The surface this nanobody covers is mostly a stretch of beta strands, with exposed hydrophobic side chains among charged ones and a short helix at one edge. It belongs to a PF11213 family protein from Bacillota, possibly one domain of it. All structures and binding effects below come from computation, and none is an experimental measurement.

Target sequence: MKELIIDRFEEGYVVCETPEGQFDALPRKNLPPEAEEGSVLLVQDDGTIMVDIDKTLRRRAANMYRLKNMLCKRKEQ

Starting nanobody: QVQLVESGGGLVQAGGTLKLSCAASGSLSRFNPLAWYRQAPGKQRELVASIFSFDITEYADSVKGRFTISKDNAENTLYLRMNSLKPEDTAVYYCKAERVSRRGRTDYWGQGTQVTVSS

A model of the two together, with the target as the first chain:
């Protein structure tokens, strides 16, 4: 099982980032319909692709918190 | 940068088999997707088959079940095995390698190899 994060959609495929920071591509037709930019994808050993909804939401929450902290630090300057 | 050189084309009778090779001058493991395209006289170049990470493959409807795309990262070679060839498969076959990044992509093409299928 491999984890990928959707970076953007292209014609015919989606560009994803690996945990190692590399970029990869997957066919759009193989994606579940709920997949969108920022979705965490799980690729099964048989090639089935799923969205990890729980981790997707946790990542979004963590990124929002990080952004708020950066903006608060800028205001203090 | 990578150079791609196709080989294995030729003249074959209908119903026959050919295996095309696309030798890369560098590591293929950094390219995704890898693909074969073909262009028949008077027609636009069309996608034949693609291979993505995790060996996920796609095929044009016209070749599905007859053609198989594969790669060998150790040999830096992309393959297209073509079975049950038809005269309609006559074309110049090109390999393509794509390298994607956060902000873009770069495409690399081979020079092509001729496949001619006689009836």
């Amino acid at each position: 099982m491999k984890e990928l994060i959707i970076d953007r959609f292209e014609e015919g495929y989606v560009v994803c980032e690996t945990p190692e920071g590399q970029f990869d591509a997957l066919p759009r037709k193989n994606l579940p319909p709920e997949a969108e930019e920022g979705s965490v994808l799980l690729v099964q050993d048989d090639g089935t692709i799923m969205v990890d909804i729980d981790k997707t939401l946790r990542r979004r929450a963590a990124n929002m918190y990080r952004l708020k902290n950066m903006l608060c630090k800028r205001k203090e300057q | 940068q990578v150079q791609l050189v196709e080989s294995g084309g030729g003249l074959v009778q209908a119903g026959g088999t050919l295996k095309l090779s696309c030798a890369a001058s560098g590591s293929l493991s950094r390219f995704n997707p890898l693909a074969w395209y073909r262009q028949a006289p008077g027609k636009q170049r069309e996608l034949v088959a693609s291979i993505f990470s995790f060996d996920i493959t796609e095929y044009a409807d016209s070749v599905k079940g007859r053609f198989t795309i594969s790669k060998d990262n150790a040999e830096n070679t992309l393959y297209l095995r073509m079975n049950s060839l038809k005269p309609e498969d006559t074309a110049v076959y090109y390999c393509k390698a794509e390298r994607v990044s956060r902000r873009g992509r770069t495409d690399y093409w081979g020079q092509g190899t001729q496949v001619t299928v006689s009836s």

Numbering runs sequentially along each chain, without an antibody scheme. Initially, the binder's CDR1 meets target Tyr13, Asp24 and Ala25. CDR2 covers the area around target Leu26 and Pro27, and CDR3 reaches from target Phe23 to Asp7 and Arg8. Each round modifies the current lead, at first the starting design, and its swaps are dropped unless they improve on it.

Round 1 pairs E98Q with G104I in CDR3 and underperforms in silico. Gln98 keeps the hydrogen bond to target Tyr13, but Ile104 loses glycine's backbone bond to target Arg8. Binder Pro33 and Arg105 also let go of Tyr13, so the bulky isoleucine may be shifting the loop.

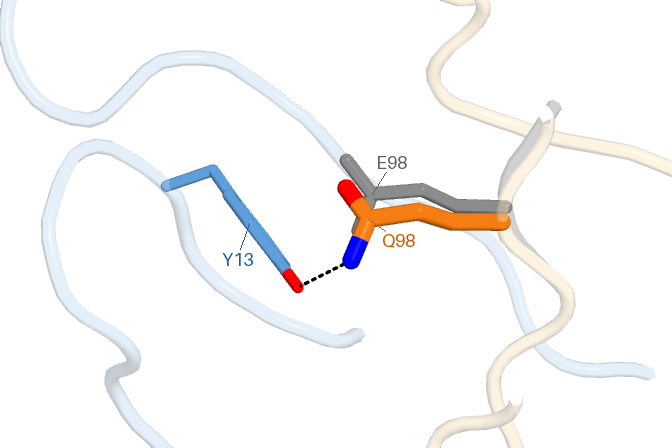
E98Q beside target Tyr13, with the old side chain gray, the new one orange and the target's residues blue. Here and below, any dashes link polar atoms that lie close in one sampled model; the text counts only contacts that most of the models share.

In round 2, N32D with R102S is predicted to be damaging. Asp32 puts a negative charge beside target Asp24, where asparagine offered a hydrogen bond. Ser102 still touches target Phe23 but gives up arginine's salt bridges to Asp7 and Glu17. Both swaps plausibly suit these acidic spots less well.

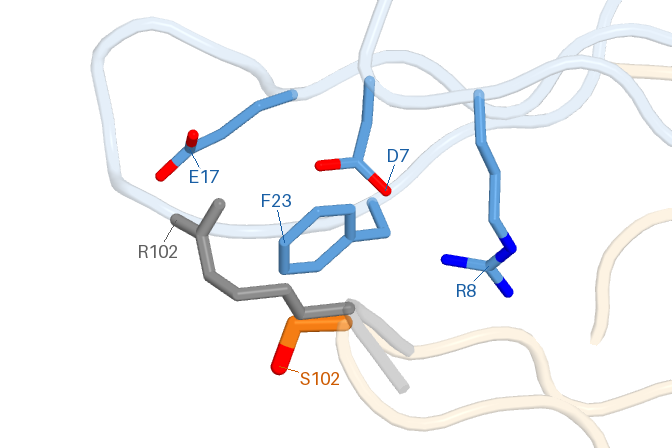
R102S with target Asp7, Arg8, Glu17 and Phe23.

Round 3, E58A plus V100T, also underperforms in silico. Ala58 cannot form the salt bridge to target Lys29. Val100 lay against target Tyr13, Val15, Phe23 and Asp24, while the more polar threonine keeps only Val15.

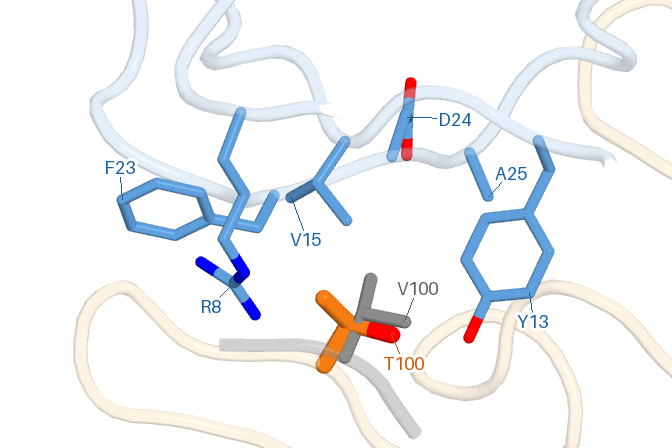
V100T among target Tyr13, Val15, Phe23 and Asp24.

Round 4 combines N32V, P33D, S53N and R103L, and the predicted damage is large. Val32 loses the hydrogen bonds to target Asp24 and Ala25, and Asp33 leaves the Tyr13 ring that proline rested on. Asn53 still bonds to Asp24 and position 103 stays peripheral, making CDR1 the likelier culprit.

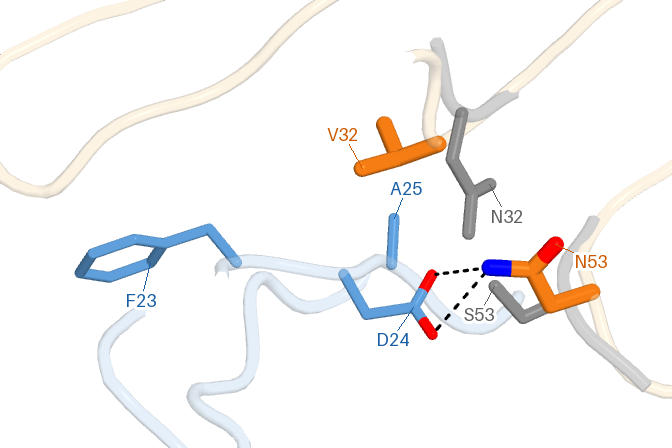
N32V and S53N near target Phe23, Asp24 and Ala25.

E98R and G104P, in round 5, underperform in silico. Arg98 keeps the bond to target Tyr13. Proline has no backbone NH and detaches from target Arg8, although binder Arg103 picks up a backbone bond there. As in round 1, Pro33 and Arg105 lose Tyr13.

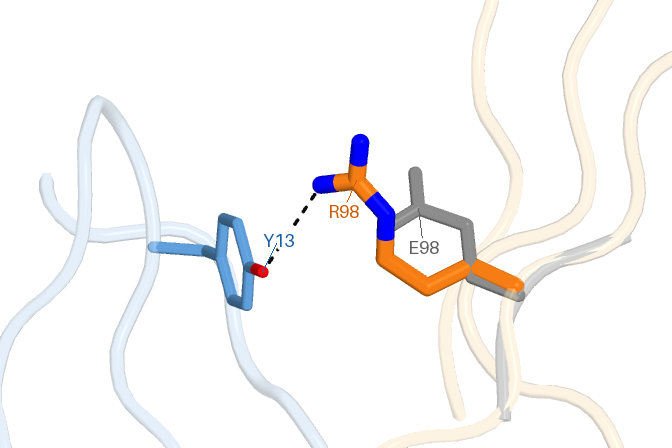
E98R next to target Tyr13.

Round 6 brings P33M and R105L, predicted to be damaging. Met33 finds no lasting contact in place of proline's with target Tyr13, and Leu105 cannot hydrogen bond to that ring's hydroxyl. Binder Asn32 also slips off target Ala25, suggesting that the rigid proline helps position CDR1.

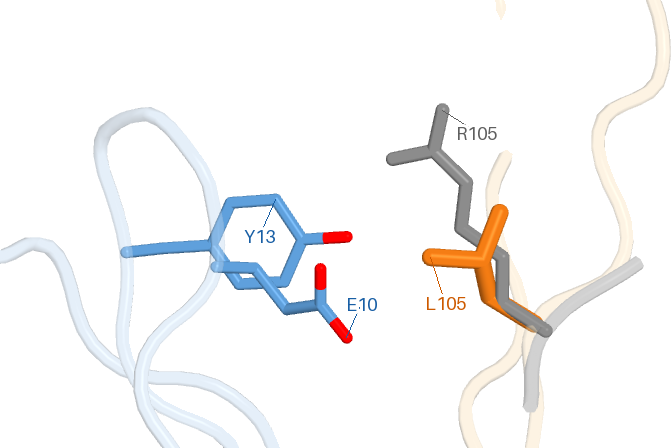
R105L near target Glu10 and Tyr13.

Round 7 reworks CDR3 with S101G, R102S, G104E and R105K, and underperforms in silico. The backbone bonds to target Arg8 all survive. What goes is side-chain chemistry: Arg102's salt bridges to target Asp7 and Glu17, and Arg105's bond to Tyr13.

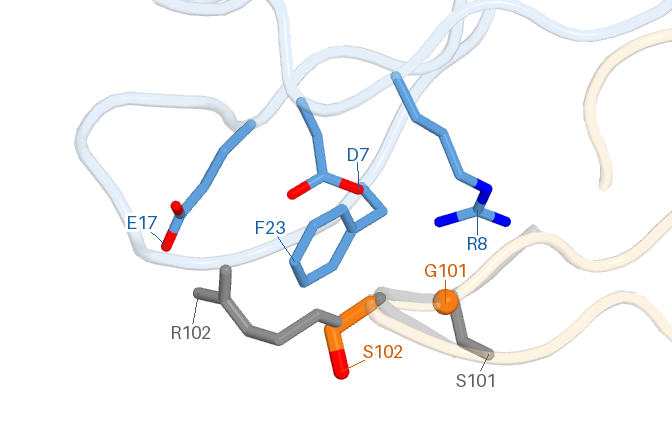
R102S and S101G with target Asp7, Arg8, Glu17 and Phe23.

For round 8, V100M with R102Y, the prediction is again damaging. Met100 retains most of valine's contacts. Tyr102 lies against target Phe23 but, being uncharged, cannot replace the salt bridges, and the backbone bond to target Arg8 goes too.

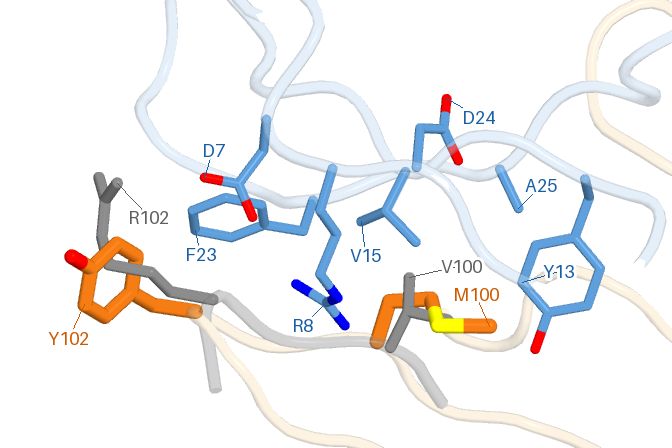
V100M and R102Y with target Asp7, Arg8, Tyr13, Val15 and Phe23.

Round 9 tries E58D and V100L, which together outperform the current lead in silico and are carried forward. The shorter Asp58 stays against target Lys29, and Leu100 settles on target Val15 and Ala25. Binder Pro33 now touches Ala25, and Ser53 bonds to it backbone to backbone. Several hydrogen bonds disappear elsewhere, so a closer fit around Ala25 may be what pays.

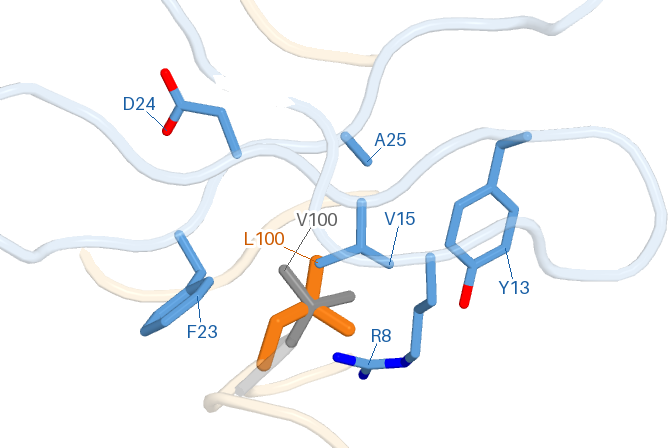
V100L among target Tyr13, Val15, Phe23, Asp24 and Ala25.

In round 10, P33S with F52R is predicted to be severely damaging. Phe52 in CDR2 spanned target Tyr13, Ala25, Leu26 and Pro27, and Pro33 shared the first two. Neither replacement holds a contact, consistent with polar groups suiting this hydrophobic patch poorly.

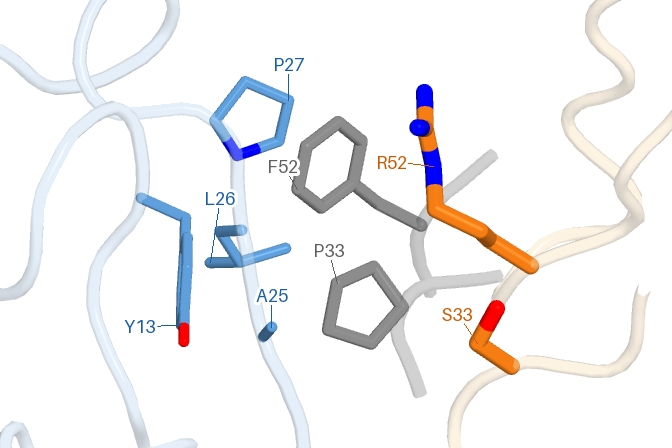
F52R and P33S by target Tyr13, Ala25, Leu26 and Pro27.

Round 11 makes the swaps F52M, S53V, E98F and R103Q, and underperforms in silico. Met52 reaches the same residues as phenylalanine, and Val53 trades a hydrogen bond to target Asp24 for contact with Leu26. Phe98 loses the bond to target Tyr13, while Gln103 drops the links to target Asp7 and Glu37 that Arg103 makes in the current lead. The blame cannot be separated.

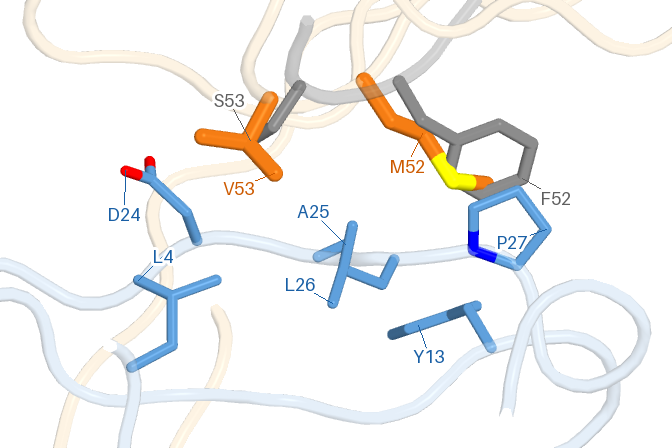
F52M and S53V with target Tyr13, Asp24, Ala25, Leu26 and Pro27.

N32S and R103F, in round 12, are predicted to be advantageous and join the current lead. The smaller Ser32 preserves the hydrogen bond to target Ala25's backbone. Phe103 only grazes target Arg8 and gives up arginine's links, but binder Arg102 regains its backbone bond to Arg8 and Leu100 reaches target Tyr13. The gain may therefore be indirect.

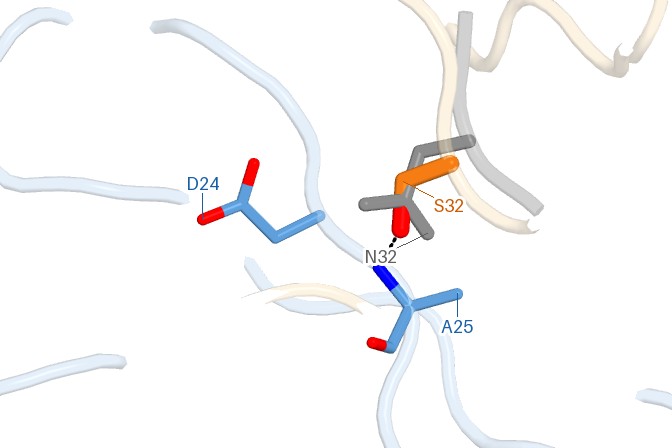
N32S beside target Asp24 and Ala25.

Round 13, P33D with D58Y, underperforms badly in silico. The swaps remove the proline against target Tyr13 and Ala25, and the aspartate that forms a salt bridge with target Lys29 in the current lead. No reliable bound arrangement emerges, so new contacts cannot be read.

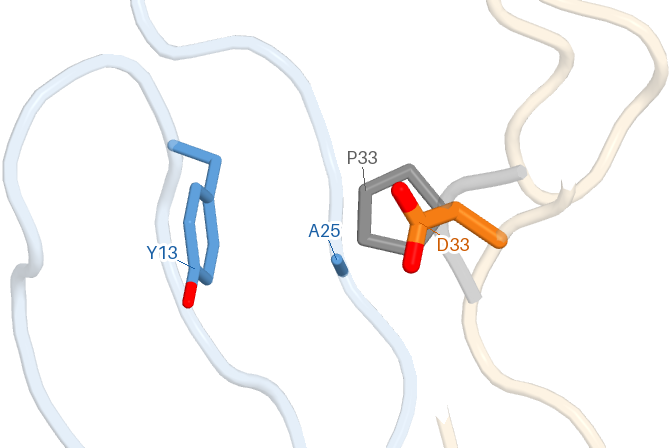
P33D with target Tyr13 and Ala25.

Round 14 alters CDR2 with F54D and I56H, and is predicted to be very damaging. His56 keeps isoleucine's contact with target Pro27. Asp54, however, abandons target Lys2, Leu4, Leu26 and Val43, probably because a short carboxylate cannot cover a largely nonpolar surface.

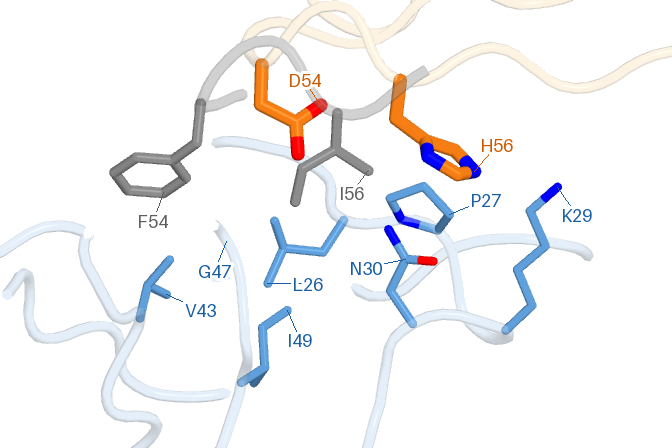
I56H and F54D near target Leu26, Pro27 and Val43.

The round 15 swaps, S53R and I56L, are predicted to be tolerated, leaving the current lead unchanged. Arg53 gains a salt bridge to target Asp24 but approaches the positive Lys2 and loses the backbone bond to Ala25. Leu56 holds target Pro27 and adds Asn30. These effects may cancel.

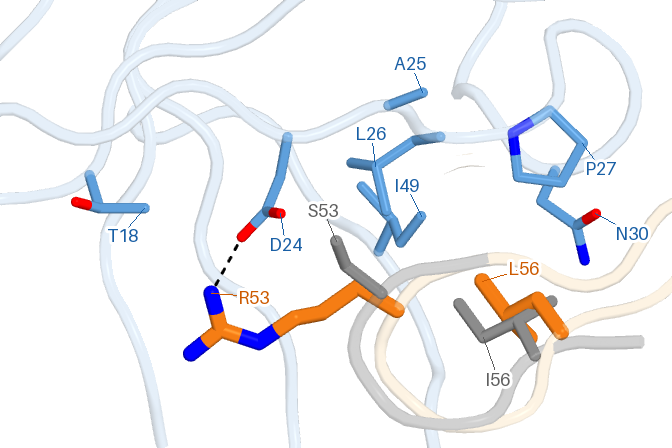
S53R and I56L with target Asp24, Ala25, Pro27 and Asn30.

With F52Y, E98P, L100P and S101D, round 16 underperforms heavily in silico. All the replaced residues touched target Tyr13 or Arg8, and the complex is now too uncertain to interpret. The prolines could distort CDR3, so the tyrosine cannot be judged alone.

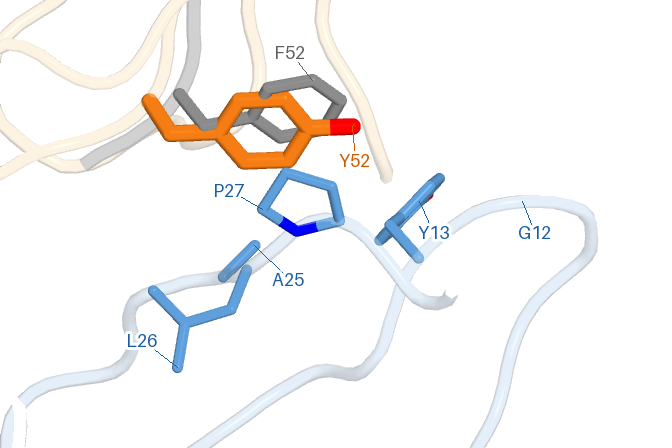
F52Y by target Tyr13, Ala25, Leu26 and Pro27.

Round 17, F52I plus S101A, is predicted to be strongly damaging. Ala101 keeps the backbone bond to target Arg8. Ile52 still touches target Ala25, Leu26 and Pro27 but falls short of Tyr13, and binder Ser32 and Ser53 lose their bonds to Ala25's backbone. Hydrophobicity alone seems insufficient here.

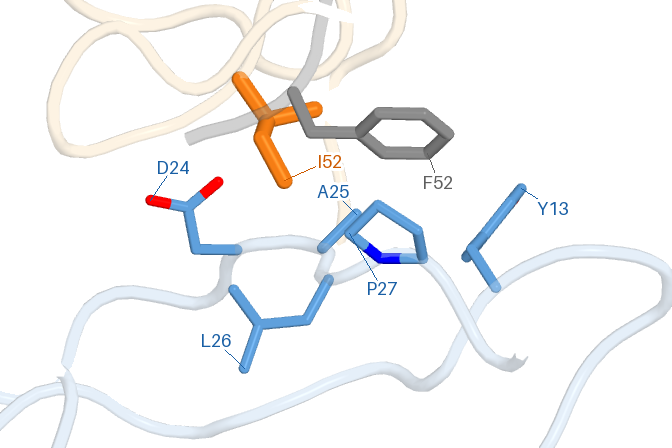
F52I with target Tyr13, Ala25, Leu26 and Pro27.

In round 18, F52L with D58S underperforms in silico. Leucine likewise misses target Tyr13, and the neutral Ser58 forfeits the salt bridge to target Lys29. Binder Ser32 again loses its bond to Ala25.

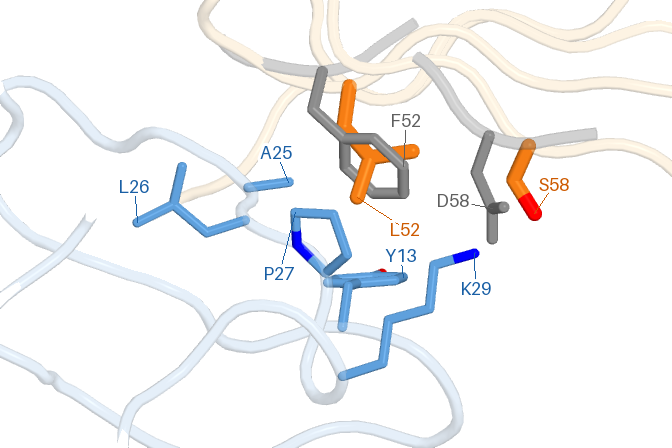
F52L and D58S with target Tyr13, Ala25, Pro27 and Lys29.

Round 19 combines F31L, S53A, G104S and R105I, and is predicted to be advantageous, so all are kept. Ala53 gives up serine's hydrogen bond to target Asp24 but keeps the backbone bond to Ala25 and adds contact with Leu26. Binder Ser32 now bonds to Asp24 instead. Ser104 preserves the backbone link to target Arg8, and Ile105 rests against Glu10, which arginine only brushed. Position 31 stays out of the interface, and no single swap can take the credit.

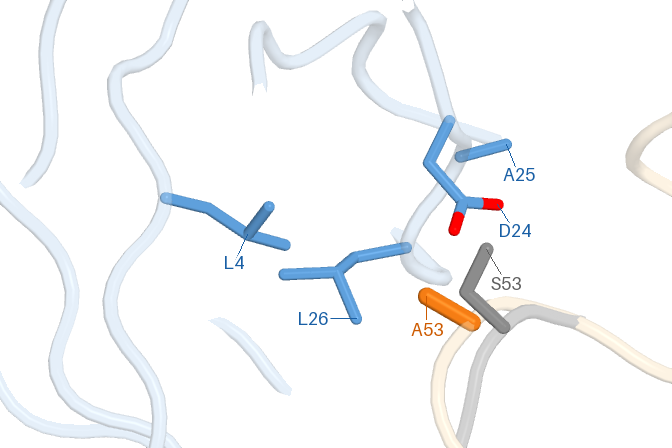
S53A with target Leu4, Asp24, Ala25 and Leu26.

That design is the best overall. It carries F31L, N32S, S53A, E58D, V100L, R103F, G104S and R105I, and far outperforms the start in silico, with a confidently modelled interface.

Final nanobody: QVQLVESGGGLVQAGGTLKLSCAASGSLSRLSPLAWYRQAPGKQRELVASIFAFDITDYADSVKGRFTISKDNAENTLYLRMNSLKPEDTAVYYCKAERLSRFSITDYWGQGTQVTVSS

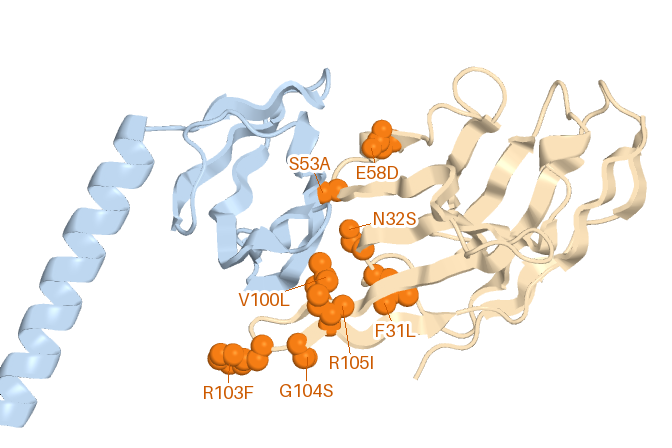
The final complex, with the target pale blue, the binder pale orange and side chains that differ from the start as orange spheres.

Since swaps always come in groups, what this target wants is an inference from patterns. The predictions favor a hydrophobic core on the binder: Phe52 spanning target Tyr13 to Pro27, Pro33 against Tyr13 and Ala25, Phe54 over Leu4 and Val43, and Leu100 on Val15 and Ala25. An aliphatic residue at binder position 56 suits target Pro27, and small residues at 32 and 53 fit along target Asp24 and Ala25 while bonding to the backbone.

Around that core, they favor Arg102 for target Asp7 and Glu17, an acid at 58 for Lys29, Glu98 for Tyr13, and a CDR3 backbone that can bond to Arg8, with glycine or serine at 104. The binder's arginines at 103 and 105 appear replaceable. The changes to avoid, on these predictions, are replacing Pro33, Phe52 or Arg102, putting charge on the hydrophobic patches, placing an acid beside target Asp24, and adding prolines to CDR3.